Researcher: The target is an SseB protein N-terminal domain-containing protein from Frankiaceae.

Target sequence: MERELLTPSGQGDRGDADETLRAALVSRDEPAVAAALAGARVFVAIEARLVETDGDTGAEKTSEMVLVTLRVPSGATAIPAFSSVEALARWRRAARPVPVPGRLLGAEAVRAGHRAIVLDIAGPVMATIDGDLLRQLAAA

Starting nanobody, numbered sequentially along the chain: EVQLQASGGGLVQAGGSLRLSCAASRSLSGTFGSGWYRQAPGKQRELVASIFIPAYQYYPDSVKGRFAISRDNAENTVYLQMNSLKPEDTAVYYCNTFTFSGQRFWGQGTQVTVSS

Folding the sequences together gives this model.
Amino acid sequence: MERELLTPSGQGDRGDADETLRAALVSRDEPAVAAALAGARVFVAIEARLVETDGDTGAEKTSEMVLVTLRVPSGATAIPAFSSVEALARWRRAARPVPVPGRLLGAEAVRAGHRAIVLDIAGPVMATIDGDLLRQLAAA
Amino acid sequence: EVQLQASGGGLVQAGGSLRLSCAASRSLSGTFGSGWYRQAPGKQRELVASIFIPAYQYYPDSVKGRFAISRDNAENTVYLQMNSLKPEDTAVYYCNTFTFSGQRFWGQGTQVTVSS
């Protein structure tokens, strides 16, 4: 439990992909990707969002950190995740990478009602972890 | 739904320390992150610390090295340790939590006043 605490100090974290995960992604074998993800550190995307309130006192702006999620037309949601800081930067350079253990991400994605984890949506190799694979990851 | 109660504010001399607490009415084990914000009169509310599970932390330069955020899931509480306080740290401090679904919950503020 204590060994899950990693505190990268922003720009000092190298943010390189877990090597086993990277190899699994290249293989394009989604069961292998899910298995590798359970032992890997990945990143989720956090953005600063200006929340401007415009009621009768509406001059105030606030900035708050929000987790980036995906919504498909059906209303289902997914969480984008990234094998590396570079993979996130390919998609949204302004987003902040936040390191998360893959097994924790799986458990929390299911608890939050997400249908899938979309790994490396901007490439070079994207994988989608859903269905039984997502449940297996959450149980890891 | 989730109620957050911020406490621990007060009057402190410059150079002093203060620890703020943010108690949640429910377990924090299902949340992704928590943050502390502050707002001085006539100014915009600004972020002063964030913590994301399992342990990633972020601080803006104005407080980096002086403030430390921590989270105790057993106590359902998020803390802000503020050291080397300055008069410009005087503000109402607010906490929030947010989930992997993107829901956000805010607490009531607690006043911190730093005198010279």
């Amino acid at each position: 439990m204590e060994r899950e605490l990693l505190t990268p100090s922003g720009q000092g974290d190298r943010g390189d992909a877990d090597e086993t995960l990277r190899a699994a992604l290249v293989s394009r074998d989604e069961p292998a990707v899910a298995a590798a993800l359970a032992g890997a550190r990945v990143f989720v995307a956090i953005e600063a969002r200006l929340v401007e309130t415009d009621g009768d006192t509406g001059a105030e702006k606030t900035s708050e950190m929000v987790l980036v999620t995906l919504r498909v037309p059906s209303g289902a949601t997914a969480i984008p995740a990234f094998s590396s800081v570079e993979a996130l930067a390919r998609w949204r350079r302004a987003a902040r990478p936040v390191p998360v253990p893959g097994r924790l991400l799986g458990a929390e994605a299911v608890r939050a009602g997400h249908r899938a984890i979309v790994l490396d949506i901007a490439g070079p190799v994207m994988a989608t972890i859903d269905g039984d694979l997502l449940r297996q990851l959450a149980a890891a | 739904e989730v109620q957050l109660q911020a406490s621990g504010g007060g009057l402190v001399q410059a150079g002093g320390s203060l620890r703020l607490s943010c108690a949640a009415s429910r377990s924090l084990s299902g949340t992704f992150g928590s943050g502390w914000y502050r707002q001085a009169p006539g100014k915009q509310r600004e972020l002063v610390a964030s913590i994301f599970i399992p342990a990633y932390q972020y601080y803006p330069d104005s407080v980096k090295g002086r403030f430390a955020i921590s989270r105790d899931n057993a106590e359902n509480t998020v803390y802000l340790q503020m050291n080397s306080l300055k008069p410009e740290d005087t503000a109402v401090y607010y906490c929030n939590t947010f989930t992997f679904s993107g829901q956000r919950f805010w607490g009531q503020g607690t006043q911190v006043t730093v005198s010279s």

Modeller: All structures and outcomes here are computed predictions, and none has been tested experimentally.

Researcher: What does A55T do in the binder's CDR2?

Modeller: It is predicted to be harmless, but no help. The starting design has no reliable placement on the target, and threonine finds no lasting contact. Alanine stays.

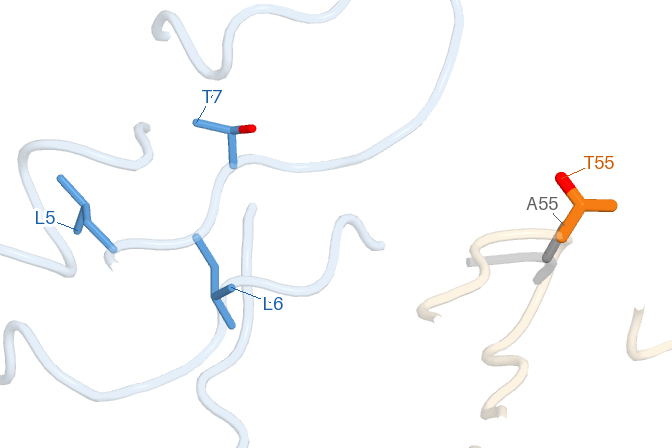
A55T near target L5, L6 and T7, with the old side chain gray, the new one orange and target residues blue. Throughout, dashed lines are the polar contacts of just the one model drawn; some don't hold up in repeat predictions, and the text doesn't count them.

Researcher: And G30E, in CDR1?

Modeller: That variant is less likely to bind, by the model. Glutamate adds charge and restricts the backbone, but neither design docks convincingly, so contacts cannot explain the loss. Glycine stays.

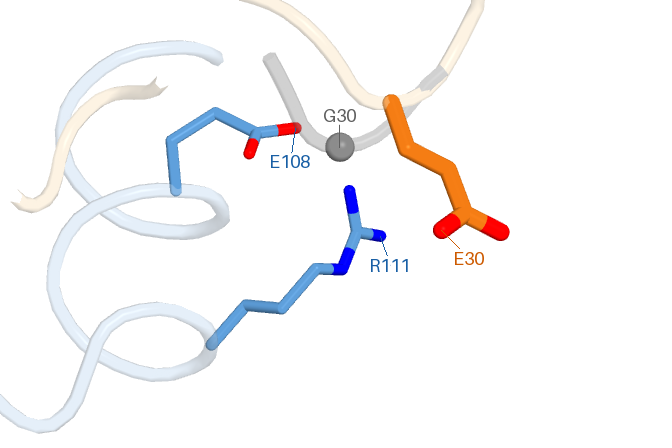
G30E with target E108 and R111.

Researcher: What about P54G in CDR2?

Modeller: It is predicted to be helpful, and the variant becomes the parent sequence. Glycine has no consistent contact with the target. Removing proline's rigid ring may instead let the loop take a shape that suits the surface.

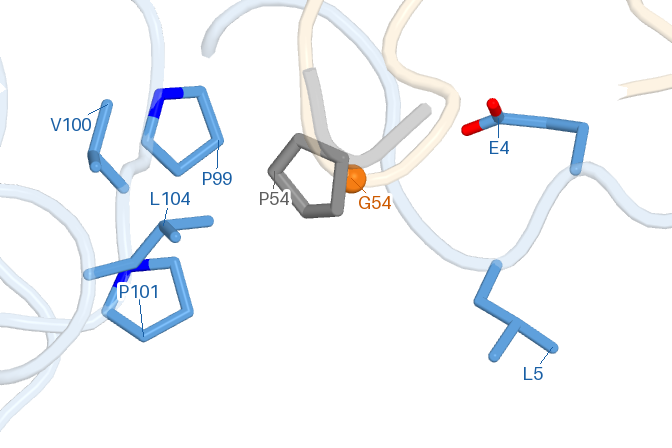
P54G with target P99, V100, P101 and L104.

Researcher: How do I53H and Y56V fare together in that loop?

Modeller: The variant is far more likely to bind, by the model, and both are carried forward. Binder I53 lies against target V100 and L104, whereas histidine meets target P101 and L104. Binder Y56 covers target V98 and P99, while the smaller valine keeps only V98.

The pose also shifts. Binder F52 gains target M65, binder Q44 reaches target T53, and the backbone of binder Q57 hydrogen-bonds to target R96, which binder Y58 leaves. The loop may sit better overall, though neither substitution can be credited alone.

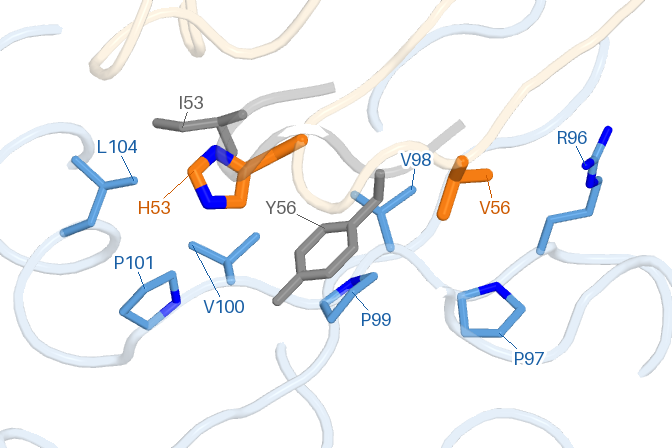
Y56V and I53H with target R96, V98, P99, V100, P101 and L104.

Researcher: Suppose F32Y in CDR1 comes with G54D and A55I.

Modeller: The combination is predicted to be very harmful and is dropped. Binder F32 rests on a hydrophobic patch of target V44, I46, L67 and V98, binder G54 grazes target P99, and binder A55 has no regular partner. The variant loses any dependable pose. Burying tyrosine's hydroxyl could be costly, but so could losing the glycine.

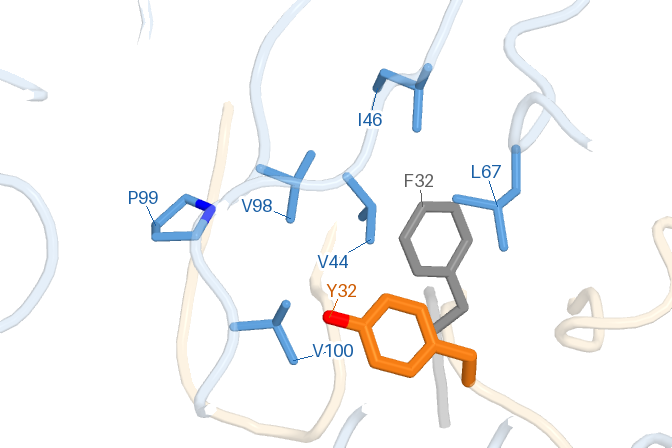
F32Y with target V44, I46, L67 and V98.

Researcher: What happens with H53I, G54F and V56Y?

Modeller: By the model, binding becomes much less likely, so the parent sequence stands. Binder H53 against target P101 and L104, and binder V56 against target V98, give way to an uncertain placement. This undoes the earlier favorable pair and puts a ring in place of glycine, so the causes are entangled.

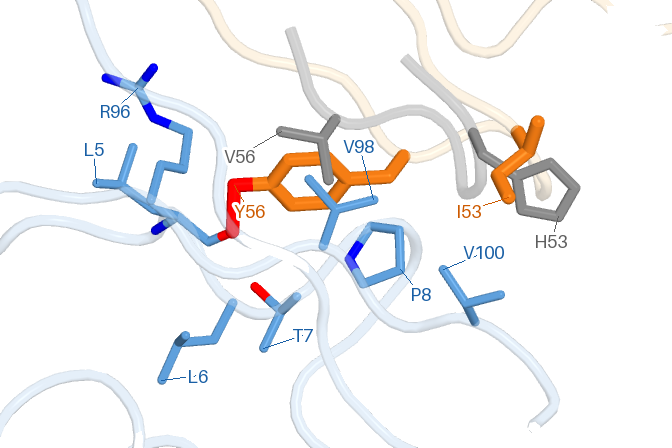
V56Y and H53I with target P8, R96, V98 and V100.

Researcher: In CDR3, what does G102N do?

Modeller: The prediction is that it helps, and it joins the parent sequence. Glycine has no stable contact, while asparagine nestles against target L67 and hydrogen-bonds to its backbone. Binder R104 also gains contact with target E64 and a hydrogen bond to the backbone of target M65. Binder V56 picks up target P99, and binder Q44 loses target T53. The short amide plausibly helps fasten CDR3 along this target strand.

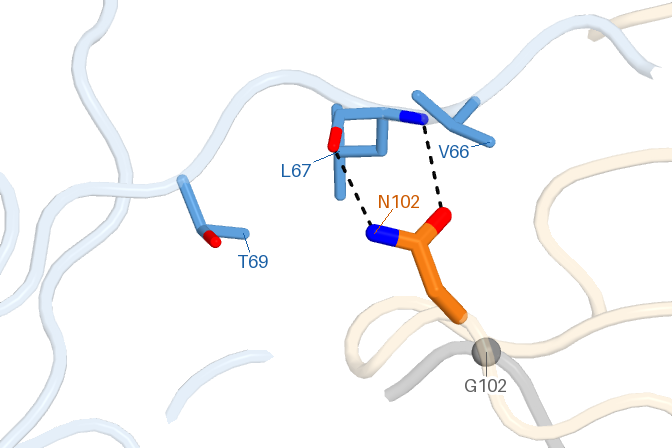
G102N with target V66, L67 and T69.

Researcher: And F32K with N102Q and R104K?

Modeller: These are predicted to be strongly harmful, and none is kept. The parent sequence has F32 on the hydrophobic patch, N102 bonded to target L67, and R104 forming a salt bridge with target E64. The variant has no trustworthy pose. Lysine's charge would suit that patch poorly, and the two conservative swaps could disturb hydrogen-bond geometry, but their effects are not separated.

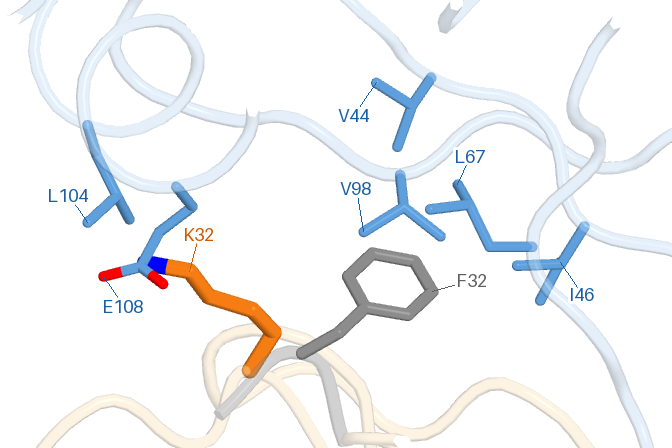
F32K laid onto the earlier design's pose, with target V44, I46, L67 and V98.

Researcher: How does A55S compare in CDR2?

Modeller: Binding is about as likely as before, by the model. Alanine only brushes target S9, and serine holds no contact. As with threonine, a small polar group seems to have little to do here. Alanine remains.

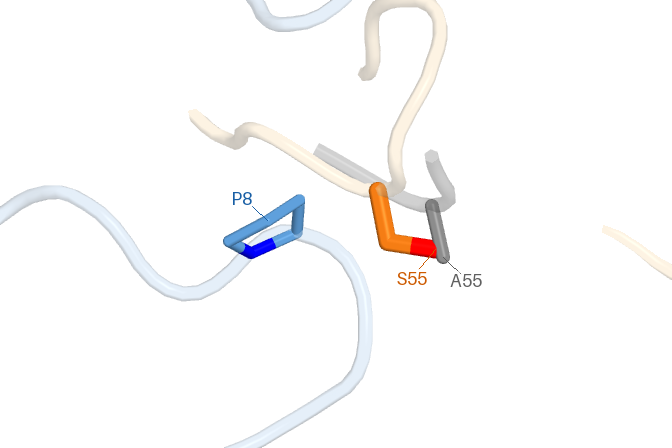
A55S with target P8.

Researcher: What about Y58N, further along CDR2?

Modeller: It is predicted to be harmless, without displacing the parent sequence. Tyrosine touches target M65 and R96, while asparagine keeps only M65. Binder V56 trades target P99 for R96. The aromatic ring appears dispensable.

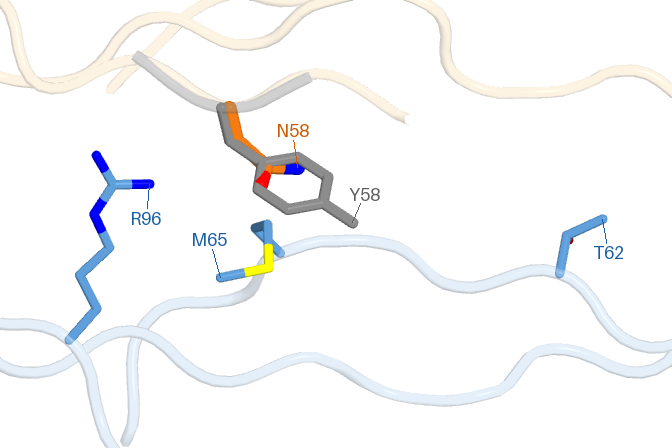
Y58N with target T62, M65 and R96.

Researcher: Take Q57T in CDR2 with F98L and S101G in CDR3.

Modeller: This variant is more likely to bind, by the model, and becomes the parent sequence. Binder Q57 no longer has a steady partner, and T57 restores the backbone hydrogen bond to target R96. Binder F98 skims target M65, while leucine lightly touches M65, V66 and L67. Binder S101 sits against target A112, while glycine just grazes A112 and H114. Binder V56 loses target P99.

The restored bond may contribute, but glutamine can make it too, and no substitution is isolated.

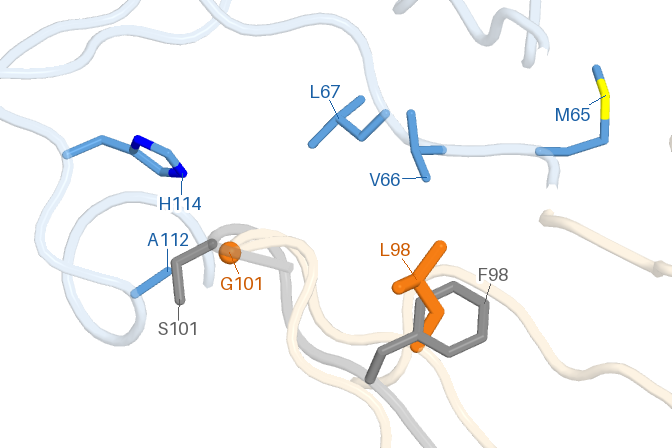
S101G and F98L with target M65, V66, L67, A112 and H114.

Researcher: What follows from H53N, G54F and F100D?

Modeller: They are predicted to be severely harmful and are discarded. Binder H53 touches target L104. Binder F100 nests among target L67, I79, V100, L105 and E108, with its backbone hydrogen-bonded to target H114. The variant cannot be placed reliably. Aspartate would bring negative charge into a largely hydrophobic pocket beside a glutamate, a likely problem, though both CDR2 substitutions may add to it.

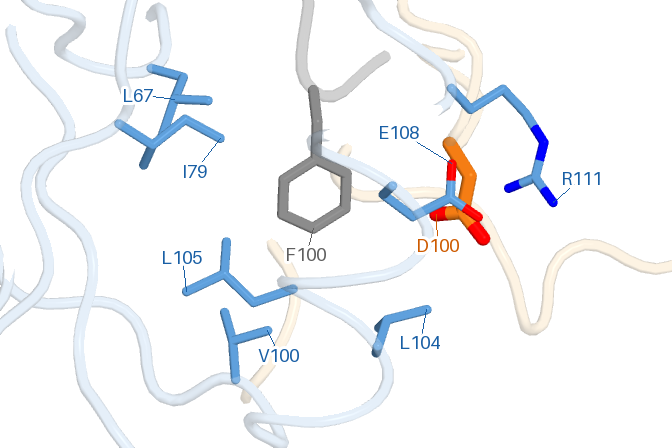
F100D laid onto the earlier design's pose, with target L67, I79, V100, L105 and E108.

Researcher: And H53F, G101V and N102Y?

Modeller: The model makes this variant far less likely to bind, so it is set aside. With no clear pose, nothing dependable replaces binder H53 on target L104, G101 near target A112, or N102 on target L67. All three residues grow, so crowding is possible, as is a cost from losing asparagine's hydrogen bond.

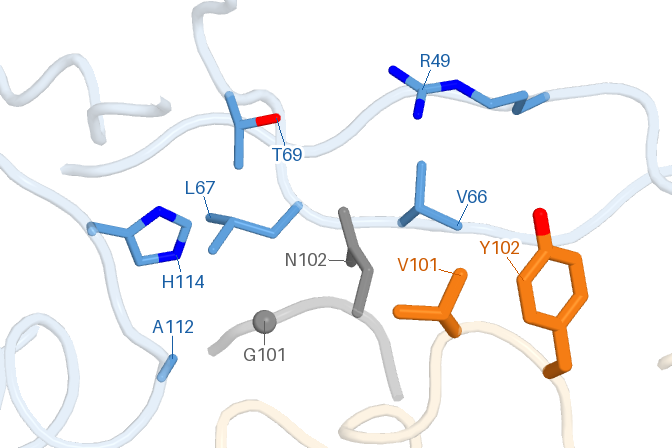
N102Y and G101V laid onto the earlier design's pose, with target V66, L67, T69, A112 and H114.

Researcher: What does Y58H change?

Modeller: It is predicted to be neutral, and tyrosine stays. Both rings lean on target M65, and binder H53 regains target P101. Tyrosine, asparagine and histidine all reach that methionine, which suggests a tolerant position.

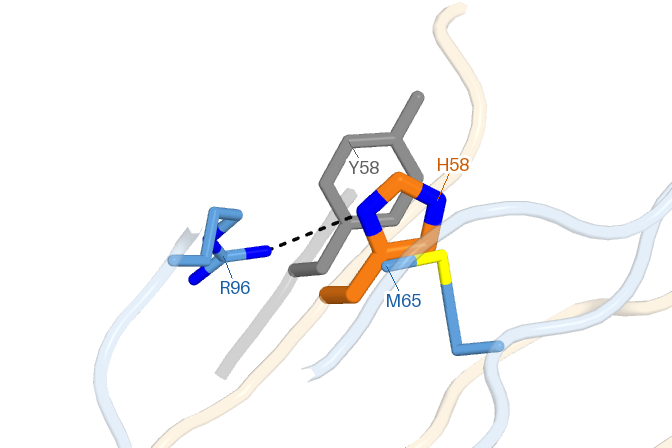
Y58H with target M65 and R96.

Researcher: And L98V in CDR3?

Modeller: The predicted effect is harmless, with no gain, so leucine is retained. The shorter valine gives up faint contacts with target M65, V66 and L67, which apparently contribute little.

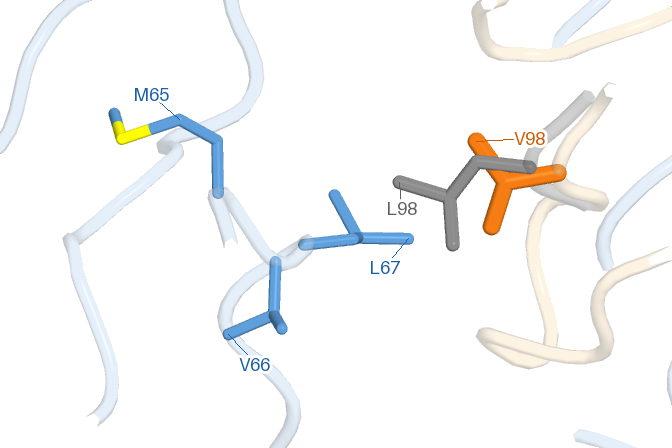
L98V with target M65, V66 and L67.

Researcher: How does G54F do by itself?

Modeller: It is predicted to be harmful, and glycine is kept. Glycine merely skims target S9, G10 and P99, while phenylalanine presses against target R41, P99, V100 and P101. Binder F32, H53 and V56 also gain target V100, P101 and P99, respectively.

However, binder F52 loses target M65, binder V56 loses target V98, and binder T57 loses its bond to target R96. The ring seems to win local contact by unseating the rest of CDR2. This may also contribute to the losses in both earlier combinations containing G54F.

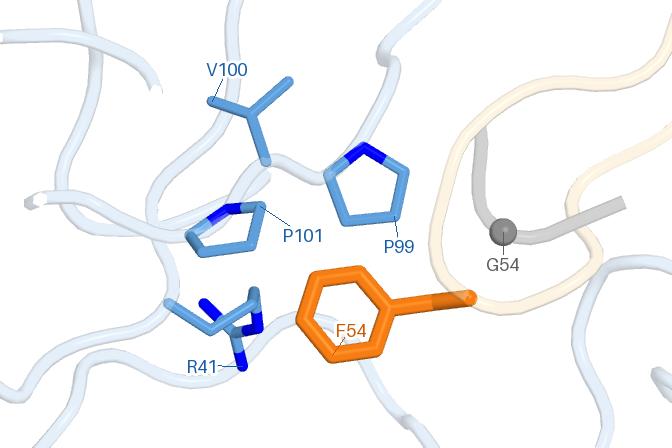
G54F with target R41, P99, V100 and P101.

Researcher: What about V56F, T57D and R104N?

Modeller: Binding is much less likely, by the model, and the parent sequence is unchanged. The pose shifts, with binder F56 meeting target P8 and P99 where valine meets V98. Binder D57 lacks the backbone bond to target R96. Binder N104 hydrogen-bonds to target E64, but loses arginine's salt bridge and its bond to target M65.

Binder Y58 moves from target M65 to R96, and binder F100 loses target V100. New contacts from binder H53 to target P101 and binder L98 to target V66 apparently cannot compensate for the weakening in both loops.

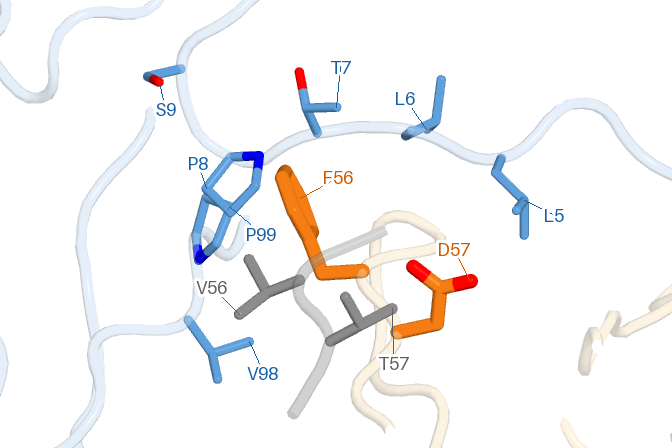
V56F and T57D with target P8, V98 and P99.

Researcher: And S50G in CDR2 with L98M and G101L?

Modeller: This set is predicted to be harmful and is not adopted. Binder position 50 loses a faint touch on target M65, and methionine at binder 98 only brushes target M65 and L67. Binder L101 makes fuller contact with target A112 than glycine does, and binder N102 gains target V66. These contacts do not explain the decline.

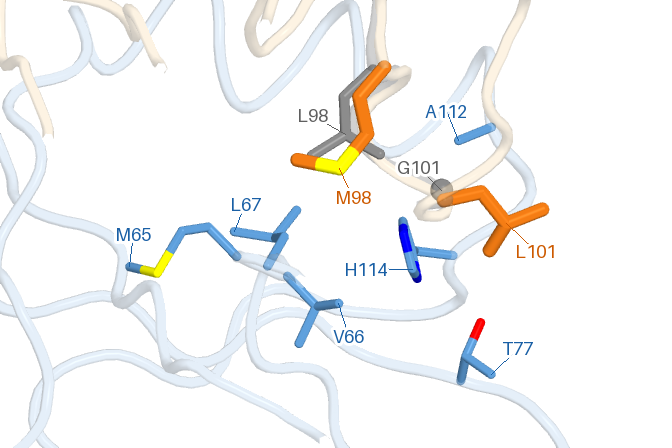
L98M and G101L with target M65, V66, L67, A112 and H114.

Researcher: Which design is best overall?

Modeller: The one carrying I53H, P54G, Y56V, Q57T, F98L, S101G and G102N. By the model, it has a confident interface and is far more likely to bind than the starting design.

Its sequence is: EVQLQASGGGLVQAGGSLRLSCAASRSLSGTFGSGWYRQAPGKQRELVASIFHGAVTYYPDSVKGRFAISRDNAENTVYLQMNSLKPEDTAVYYCNTLTFGNQRFWGQGTQVTVSS

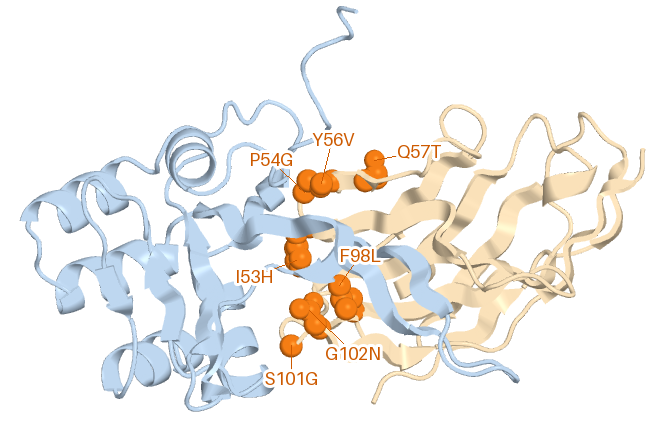
The final complex, with the target pale blue, the binder pale orange and side chains that differ from the start as orange spheres.

Researcher: What does this target want from a binder?

Modeller: The predictions favor hydrophobic rings on its nonpolar surfaces: binder F32 on target V44, I46, L67 and V98, binder F52 on target I46, M65 and V98, and binder F100 in the pocket around target I79 and L105.

Along the target strand from E64 to L67, they favor polar partners. Binder N102 supplies a short amide for the L67 backbone, and binder R104 a positive charge for E64 and a hydrogen bond to M65. In the framework, binder Y37 also hydrogen-bonds to target E64, and binder Q44 rests against target E60.

In CDR2, they favor histidine at 53 against target L104, glycine at 54, a compact valine at 56 against target V98, and the backbone of 57 bonded to target R96. Binder positions 55, 58 and 98 tolerate modest changes.

The clearest thing to avoid is a ring at binder 54, even one that adds contact. Charged or polar replacements for binder F32 and F100, bulk at 56, 101 or 102, and loss of R104 also look unfavorable, though that evidence comes only from combined substitutions.